# Design review: an antibody Fv against FliW

The target is the flagellar assembly factor FliW from Clostridium.

Target sequence: MKVTFKKGLPGLDEYKDYEIQEIEGGEEFKLLQCNEKKELGLVIISPFQVEKEYEIKITDEIIKNLSITSPEDVLVYSTVTLNSDPKKITANLRAPILINVHTGLAEQLITENEKYKIKHPIFKG

Starting Fv: VH: QVQLVQSGAEVKKPGASVKVSCKAFGYDFTLYAIHWVRQAPGQGLEWVGWILPLNGQINYAQKFQGRVTMTRDTSISTAYMELSRLRSDDTAVYYCARRDETDTGLRIWGQGTMVTVSS VL: DIQMTQSPSSVSASVGDRVTIACRASESIRKFLNWYQQRPGKAPQLLIYAASNLASGVPSRFSGSGSGTDFTLTINSLQPEDFATYYCQQSLGFTRTFGGGTKLEIK

Predicted structure:
């Protein structure tokens, strides 16, 4: 699936074109691969797989920027920080990536809900 | 022609689970969420939740958290809703539905699946 | 979840009457409000979307208005085929909520 960040990702704003790819051995994890730099890829997961009651508000600005018709068509991903100890693998639930499946437009935003953490454990044991 | 076709009626005992299917035709199944809506006899409409088939992303109404599981099989363009620990007040017609291409309104509806929970 | 309160729960009216049905959201839903018509024994049918836009094939005697928390459905010149139950639904964000319904009975 091709994805375009018109504003780029925070800290990586020069790179706009990405592709979501499958990762062997893990159905829940995906790779957000930069098309412009082979070495740049982010492991991502659905925050709804990590926190079943995960909540996000889609603002008018996001609706406009991503050309959203309905929020239900918006993919939500969190970036993953890998670790050799599975109990230390975390997801950034504070800064979700939103993708409109119909346009491929994407943006990373910072949620105002303080219960969501940048380093939220994925596996509890 | 865009169409949603549901599995047949079911009769269950209290405490059991039920899994209703919804097969999609005439569009790219992965790109539109499938909503589940139920209606008890003589009662109003109740939104259960939705699943986006592309990645399995779900949202459930708070009332059903912990008892409902929505899944899909993209290879056969089919969504599923499973409701566990059934009780008599889960007796209802269960609909699947999809939004129109240009708005949030649920324009396409399945025919409904009657689930009866009785001892 | 956003709560939707619909009133009245039922109404009786004559052919040719004007009927107004109200829907109130527990918080602002802007214009993300849909109306459905359900005839006995049938699946619901989309009537109005985004508070005021008629769905395809819906007669012009139907109209919707409102924004924020307060919404109305109006039927001008009621017809016999308008005997049905009417539901509002909020569609803001990821969740959906139906109102309790208004059963319209023709005298």
């Amino acid at each position: 699936m091709k994805v375009t960040f018109k504003k780029g990702l925070p800290g990586l704003d020069e790179y706009k074109d990405y592709e979501i790819q499958e990762i062997e051995g893990g159905e829940e994890f995906k790779l957000l691969q930069c098309n412009e730099k082979k070495e740049l890829g982010l492991v991502i997961i659905s925050p709804f797989q990590v926190e079943k009651e995960y909540e996000i508000k889609i603002t008018d600005e996001i609706i406009k920027n991503l050309s959203i018709t309905s929020p239900e068509d918006v993919l939500v991903y969190s970036t993953v920080t890998l670790n050799s100890d599975p109990k230390k693998i975390t997801a950034n639930l504070r800064a979700p990536i939103l993708i409109n499946v119909h346009t491929g437009l994407a943006e990373q935003l910072i949620t105002e809900n303080e219960k969501y953490k940048i380093k939220h454990p994925i596996f509890k044991g | 022609q865009v169409q949603l076709v549901q599995s047949g009626a079911e009769v269950k005992k209290p405490g059991a689970s039920v899994k209703v299917s919804c097969k999609a035709f005439g569009y790219d199944f992965t790109l539109y969420a499938i909503h589940w809506v139920r209606q008890a006899p003589g009662q109003g409409l109740e939104w259960v939740g939705w699943i986006l088939p592309l990645n399995g992303q779900i949202n459930y109404a708070q009332k059903f958290q912990g008892r409902v599981t929505m899944t899909r099989d993209t290879s056969i363009s089919t969504a599923y809703m499973e409701l566990s620990r059934l009780r008599s007040d889960d007796t209802a017609v269960y609909y699947c539905a999809r939004r129109d291409e240009t708005d949030t309104g649920l324009r396409i509806w399945g025919q409904g699946t009657m689930v009866t929970v009785s001892s | 979840d956003i709560q939707m309160t619909q009133s009245p729960s039922s109404v009786s009216a004559s052919v040719g009457d004007r009927v107004t049905i109200a829907c109130r959201a527990s918080e602002s839903i802007r214009k993300f409000l849909n109306w459905y018509q359900q005839r006995p024994g049938k699946a619901p049918q989309l009537l109005i979307y985004a508070a005021s836009n008629l769905a395809s094939g819906v007669p012009s005697r139907f109209s919707g208005s409102g924004s924020g928390t307060d919404f109305t459905l109006t039927i001008n010149s009621l017809q016999p085929e308008d005997f049905a139950t009417y539901y509002c639904q909020q569609s803001l964000g990821f969740t959906r909520t139906f109102g309790g319904g208004t059963k319209l009975e023709i005298k």

All structures and binding effects here are calculated, and confirming them would take experiments.

## The loops around target E72

The first mutant is L:G93T + L:R96Y, in CDR-L3 (H: and L: mark the heavy and light chains, each numbered sequentially; target residues have no prefix). L:G93 only grazes P71, while L:R96 hydrogen-bonds to S70 and forms a salt bridge with E72. The pair is predicted to be harmless but no help, so the starting Fv remains the best design so far. L:Y96 hydrogen-bonds to S70 and E72 and lies against P71, which L:T93 still only grazes. H:R99 gains a salt bridge to E72, which may offset the lost one.

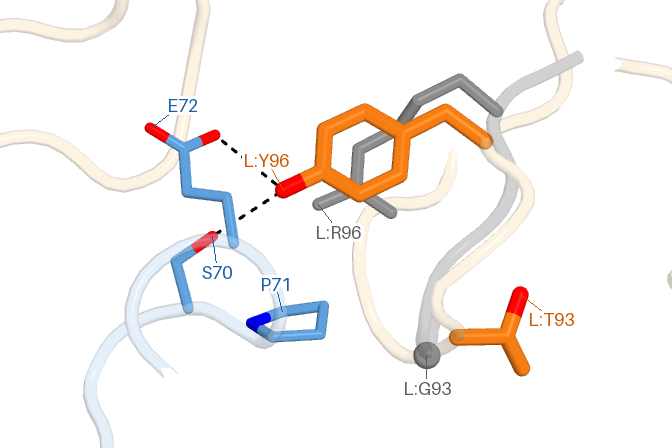
L:G93T + L:R96Y beside S70, P71 and E72, with old side chains gray, new ones orange and target residues blue. Throughout, dashed lines are the polar contacts of just the one model drawn; the text goes by what most predictions agree on, which may be fewer bonds.

H:R99N replaces a CDR-H3 arginine that rests against T69, S70 and E72, pairs with D73 and hydrogen-bonds to H102. The calculation strongly disfavors it. No reliable pose emerges, but a short, neutral asparagine probably can neither span these residues nor complement the two acids.

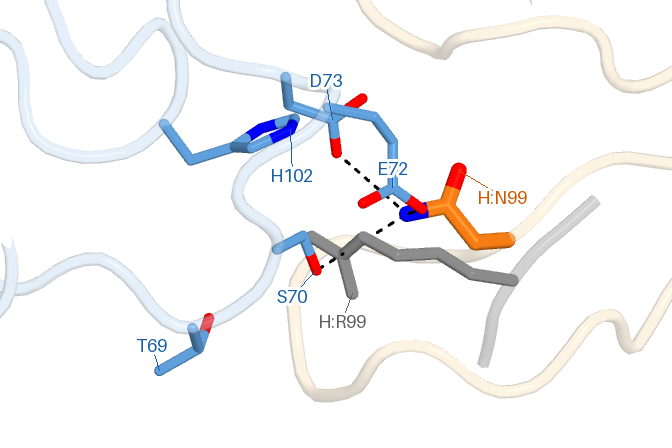
H:R99N with target T69, S70, E72, D73 and H102.

H:W50M + H:Q57A changes two CDR-H2 residues. The tryptophan sits against E72, and the glutamine touches F48 while hydrogen-bonding to the backbone of V74 and V76. This mutant is expected to be a much weaker binder. Its placement is uncertain, and the cost could come from losing the broad ring, the amide's bonds to the strand, or both.

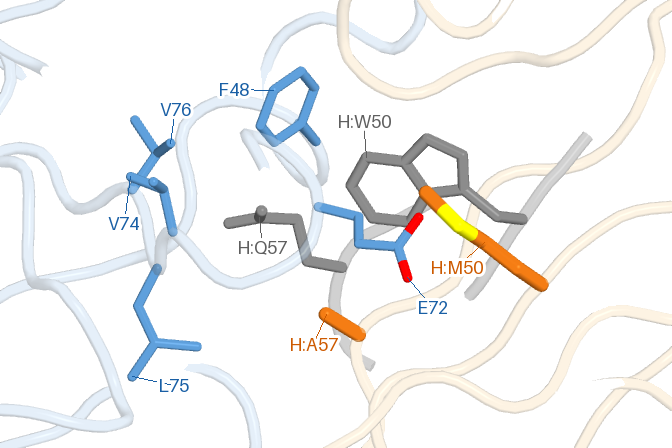
H:W50M + H:Q57A with target F48, E72 and V74 to V76.

H:R99D puts an acid in place of the arginine that reaches D73, E72 and H102. The modelled interaction gets far weaker. There is no dependable structure to inspect, though repulsion from E72 and D73 plausibly adds to the loss of reach.

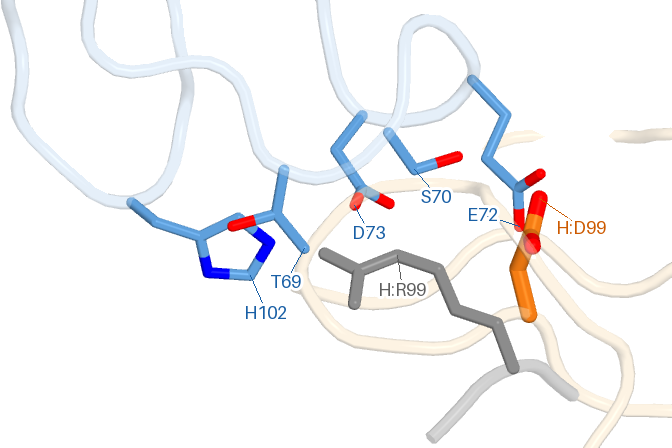
H:R99D laid onto the earlier pose, near target E72, D73 and H102.

## CDR-H1 and CDR-H2, facing V101 and the L75 strand

H:L31W enlarges a CDR-H1 leucine that contacts V101 and bonds to H102 through its backbone. By the score, it is far inferior to the starting Fv. The model cannot place it with confidence; a rigid indole may be too bulky beside this target loop.

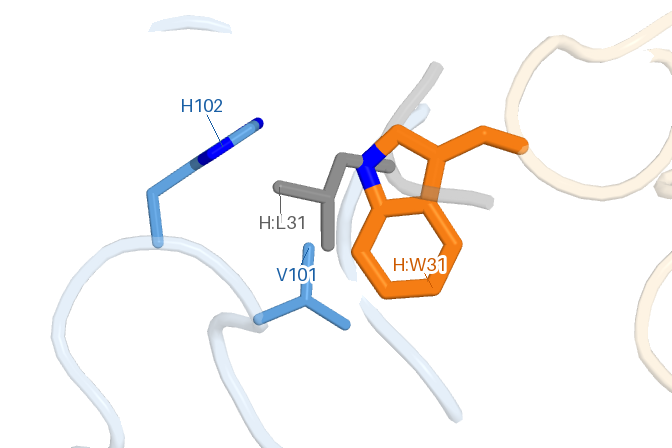
H:L31W with target V101 and H102.

H:Q57I acts on the glutamine that meets F48 and the backbone of V74 and V76, this time alone. The swap is predicted to be very harmful. Although the new contacts are unresolved, isoleucine's side chain cannot form hydrogen bonds, which suggests that nonpolar contact is no substitute for the bonds to the strand.

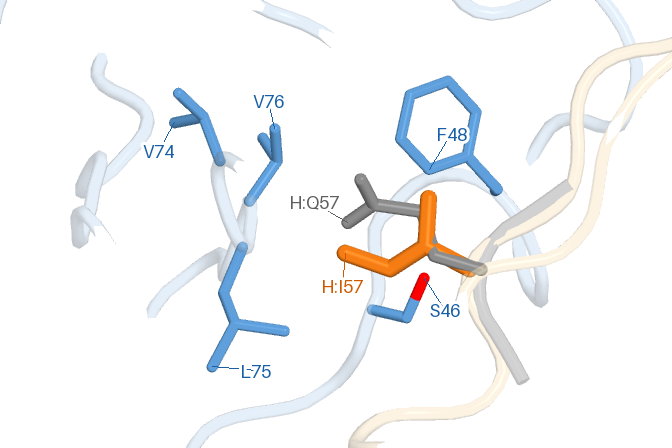
H:Q57I laid onto the earlier pose, near target F48 and V74 to V76.

H:L31D + H:I58R introduces charges at the leucine beside V101 and H102 and at a CDR-H2 isoleucine that just brushes F48. The calculation disfavors the pair, and the starting Fv still stands. Aspartate may be a poor neighbor for nonpolar V101, but with two swaps and no trustworthy pose, the cause stays open.

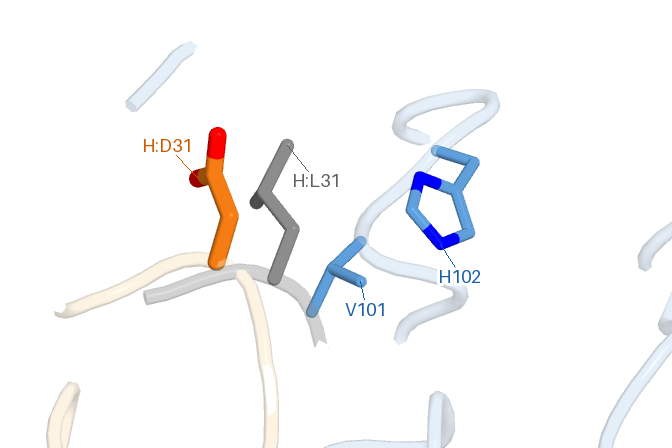
The H:L31D swap with target V101 and H102.

H:L54Y + H:E101P alters a CDR-H2 leucine lying against M1, L75 and V101, and a CDR-H3 glutamate that scarcely reaches T69. The modelled interaction gets stronger, and both swaps are carried forward in the new best design so far. H:Y54 contacts M1 and L75, H:P101 remains marginal at T69, and H:R99 loses its packing against E72. These contacts do not explain the gain, and this mutant alone cannot assign it to either swap.

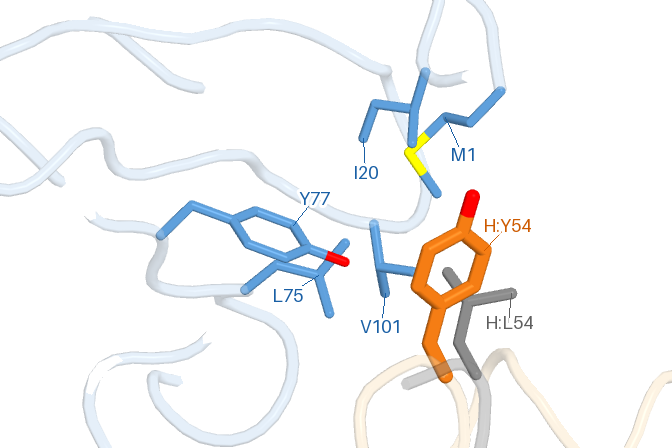
The H:L54Y swap with target M1, I20, L75, Y77 and V101.

## The nonpolar patches at I56 and M1

L:F94D exchanges the CDR-L3 phenylalanine nestled against I56, I58 and P71 for aspartate. A much weaker binder is expected. The pose is unreliable, but trading a ring for a small charged group likely leaves this hydrophobic patch without a suitable partner.

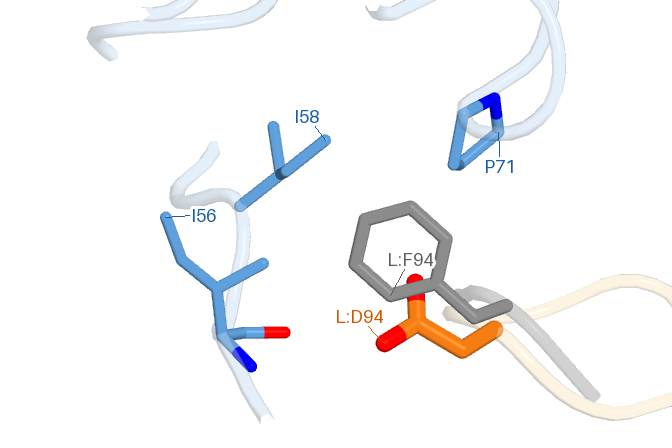
L:F94D laid onto the earlier pose, near target I56, I58 and P71.

H:Y54L returns the tyrosine on M1 and L75 to leucine while keeping H:P101. The result is far inferior by the score to the best design so far. Leucine touches only L75, and H:Q57 loses a contact with that same residue. This isolates the tyrosine as important, perhaps because its larger ring bridges M1 and L75 more securely. Nothing here shows that the proline helps by itself.

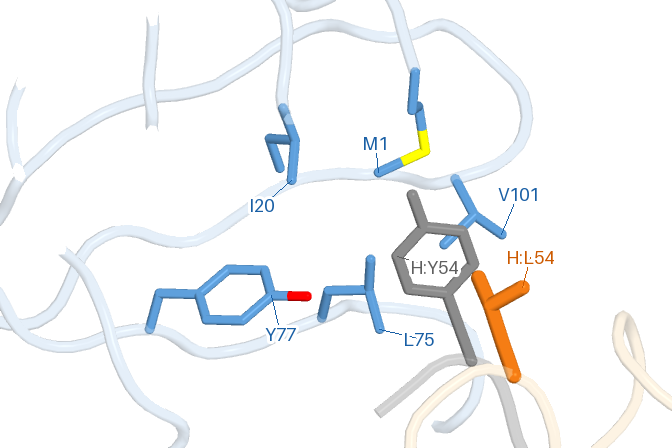
H:Y54L with target M1, I20, L75, Y77 and V101.

## The H102 loop and its neighbors

H:L31V + H:Y32R changes adjacent CDR-H1 residues. In the best design so far, H:L31 makes only its backbone bond to H102, and H:Y32 leans on that histidine. The pair is strongly disfavored by the calculation, which settles on no clear pose. Losing the ring against H102 or adding a branched valine could each disturb the fit.

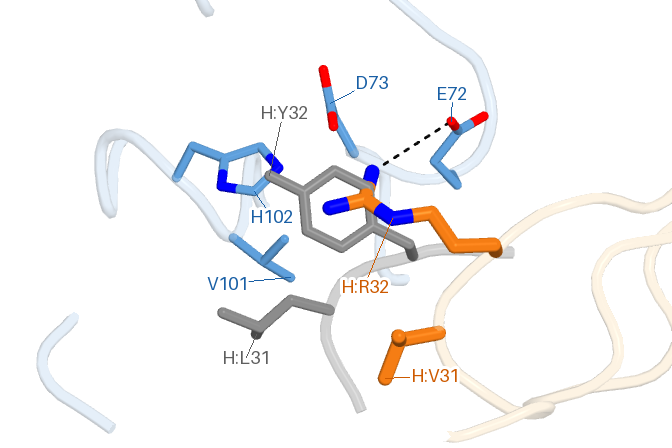
H:L31V + H:Y32R with target E72, D73, V101 and H102.

H:L31K puts lysine in place of that same leucine, whose backbone bonds to H102. It is predicted to be very helpful and joins H:Y54 and H:P101 in the best design so far. Lysine keeps the H102 bond, lies along V101 and adds a hydrogen bond to the V101 backbone, while H:R99 regains its packing against E72. A slender, flexible chain ending in a hydrogen-bond donor probably serves both the nonpolar side chain and the backbone of V101. Leucine, valine, aspartate and tryptophan all lack that combination.

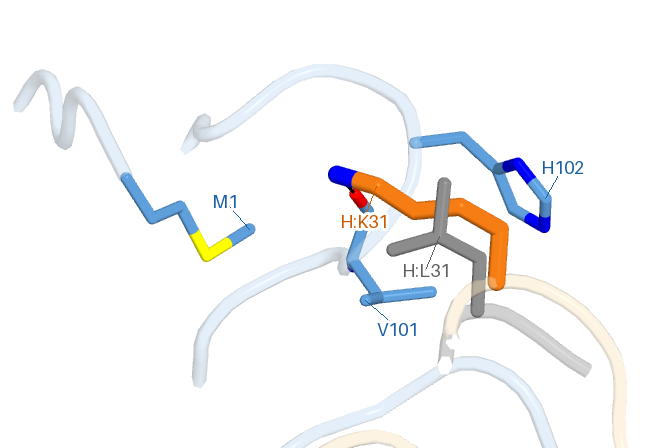
H:L31K with target M1, V101 and H102.

H:K31G + H:Q57E removes the lysine side chain from V101 and makes an acid of the glutamine that touches F48 and bonds to V74 and V76. The modelled interaction becomes much weaker. Glycine retains only the backbone bond to H102. Glutamate contacts F48, L75 and V76 and keeps the bond to V76, but loses the one to V74, plausibly because a carboxylate cannot donate a hydrogen bond. H:R99 also loses its bond to H102. Either swap could be responsible.

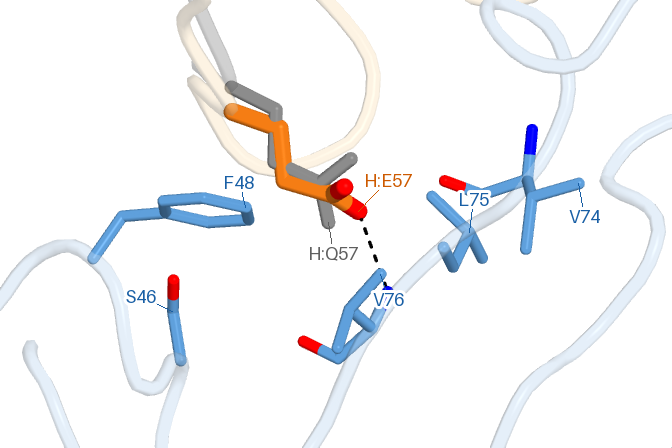
The H:Q57E swap with target S46, F48 and V74 to V76.

## The M1 patch and the acidic helix

H:Y54F + L:R96Y takes the hydroxyl off the tyrosine, which now covers M1, L75 and V101, and replaces the arginine bonded to S70 and E72. The combination is predicted to be harmful. H:F54 keeps all three contacts, whereas L:Y96 has only a hydrogen bond to E72, and H:R99 lets go of H102. The thinner polar network may be the cause. However, L:R96Y was tolerated in the first mutant, so the missing hydroxyl cannot be ruled out.

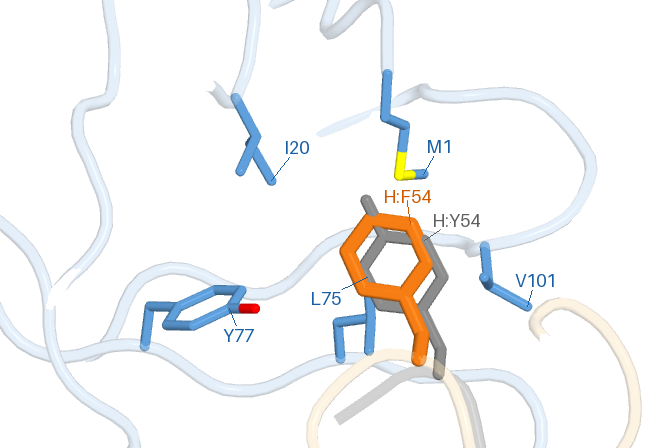
The H:Y54F swap with target M1, I20, L75, Y77 and V101.

H:Y54L + H:R99K replaces the tyrosine on M1, L75 and V101, along with the arginine that now forms salt bridges with both E72 and D73. This mutant is expected to bind far more weakly. Leucine again reaches only L75. Lysine keeps the D73 salt bridge and touches S70 and E72, but gives up T69, H102 and the E72 salt bridge. The H:K31 backbone bond to H102 and the packing of H:H35 against E72 also disappear. Charge alone may not replace arginine's branched bonding group, but H:Y54L was very costly by itself, so lysine's share is unknown.

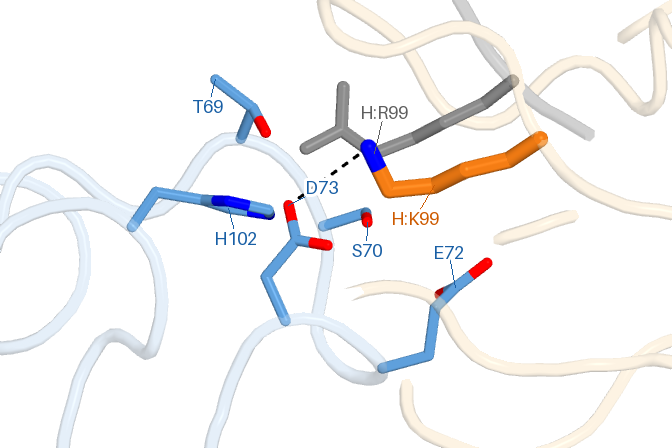
The H:R99K swap with target T69, S70, E72, D73 and H102.

## The interface as a whole

The best design overall is H:L31K + H:L54Y + H:E101P. It is expected to be a much stronger binder than the starting Fv, and its interface is modelled with confidence.

Final Fv: VH: QVQLVQSGAEVKKPGASVKVSCKAFGYDFTKYAIHWVRQAPGQGLEWVGWILPYNGQINYAQKFQGRVTMTRDTSISTAYMELSRLRSDDTAVYYCARRDPTDTGLRIWGQGTMVTVSS VL: DIQMTQSPSSVSASVGDRVTIACRASESIRKFLNWYQQRPGKAPQLLIYAASNLASGVPSRFSGSGSGTDFTLTINSLQPEDFATYYCQQSLGFTRTFGGGTKLEIK

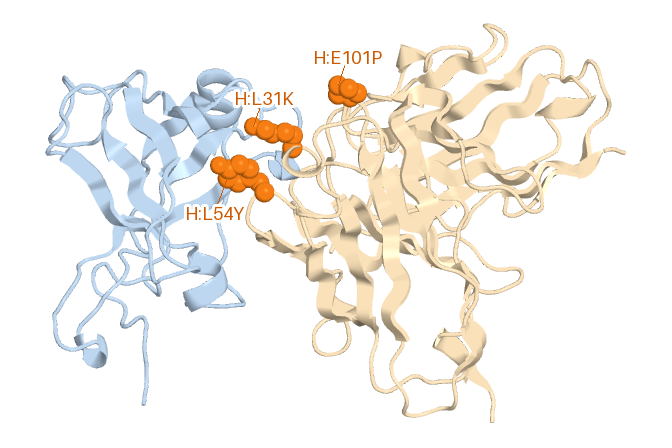
The final complex, with FliW pale blue, the Fv pale orange and the side chains that differ from the start as orange spheres.

The predictions favor long, positive side chains facing E72 and D73, above all arginine at H:99, with L:R96 apparently more negotiable. They favor glutamine at H:57 to hydrogen-bond with the V74 to V76 strand, and lysine at H:31 to engage both the side chain and the backbone of V101. On the nonpolar patches they prefer aromatic rings: tyrosine at H:54 over M1 and L75, and phenylalanine at L:94 over I56, I58 and P71. H:W50 and H:Y32 look worth keeping, although each was changed only in a pair, and H:P101 has no demonstrated benefit of its own.

The calculations argue against short neutral or acidic residues at H:99, loss of the amide at H:57, a bulky ring at H:31, leucine at H:54 and an acid at L:94.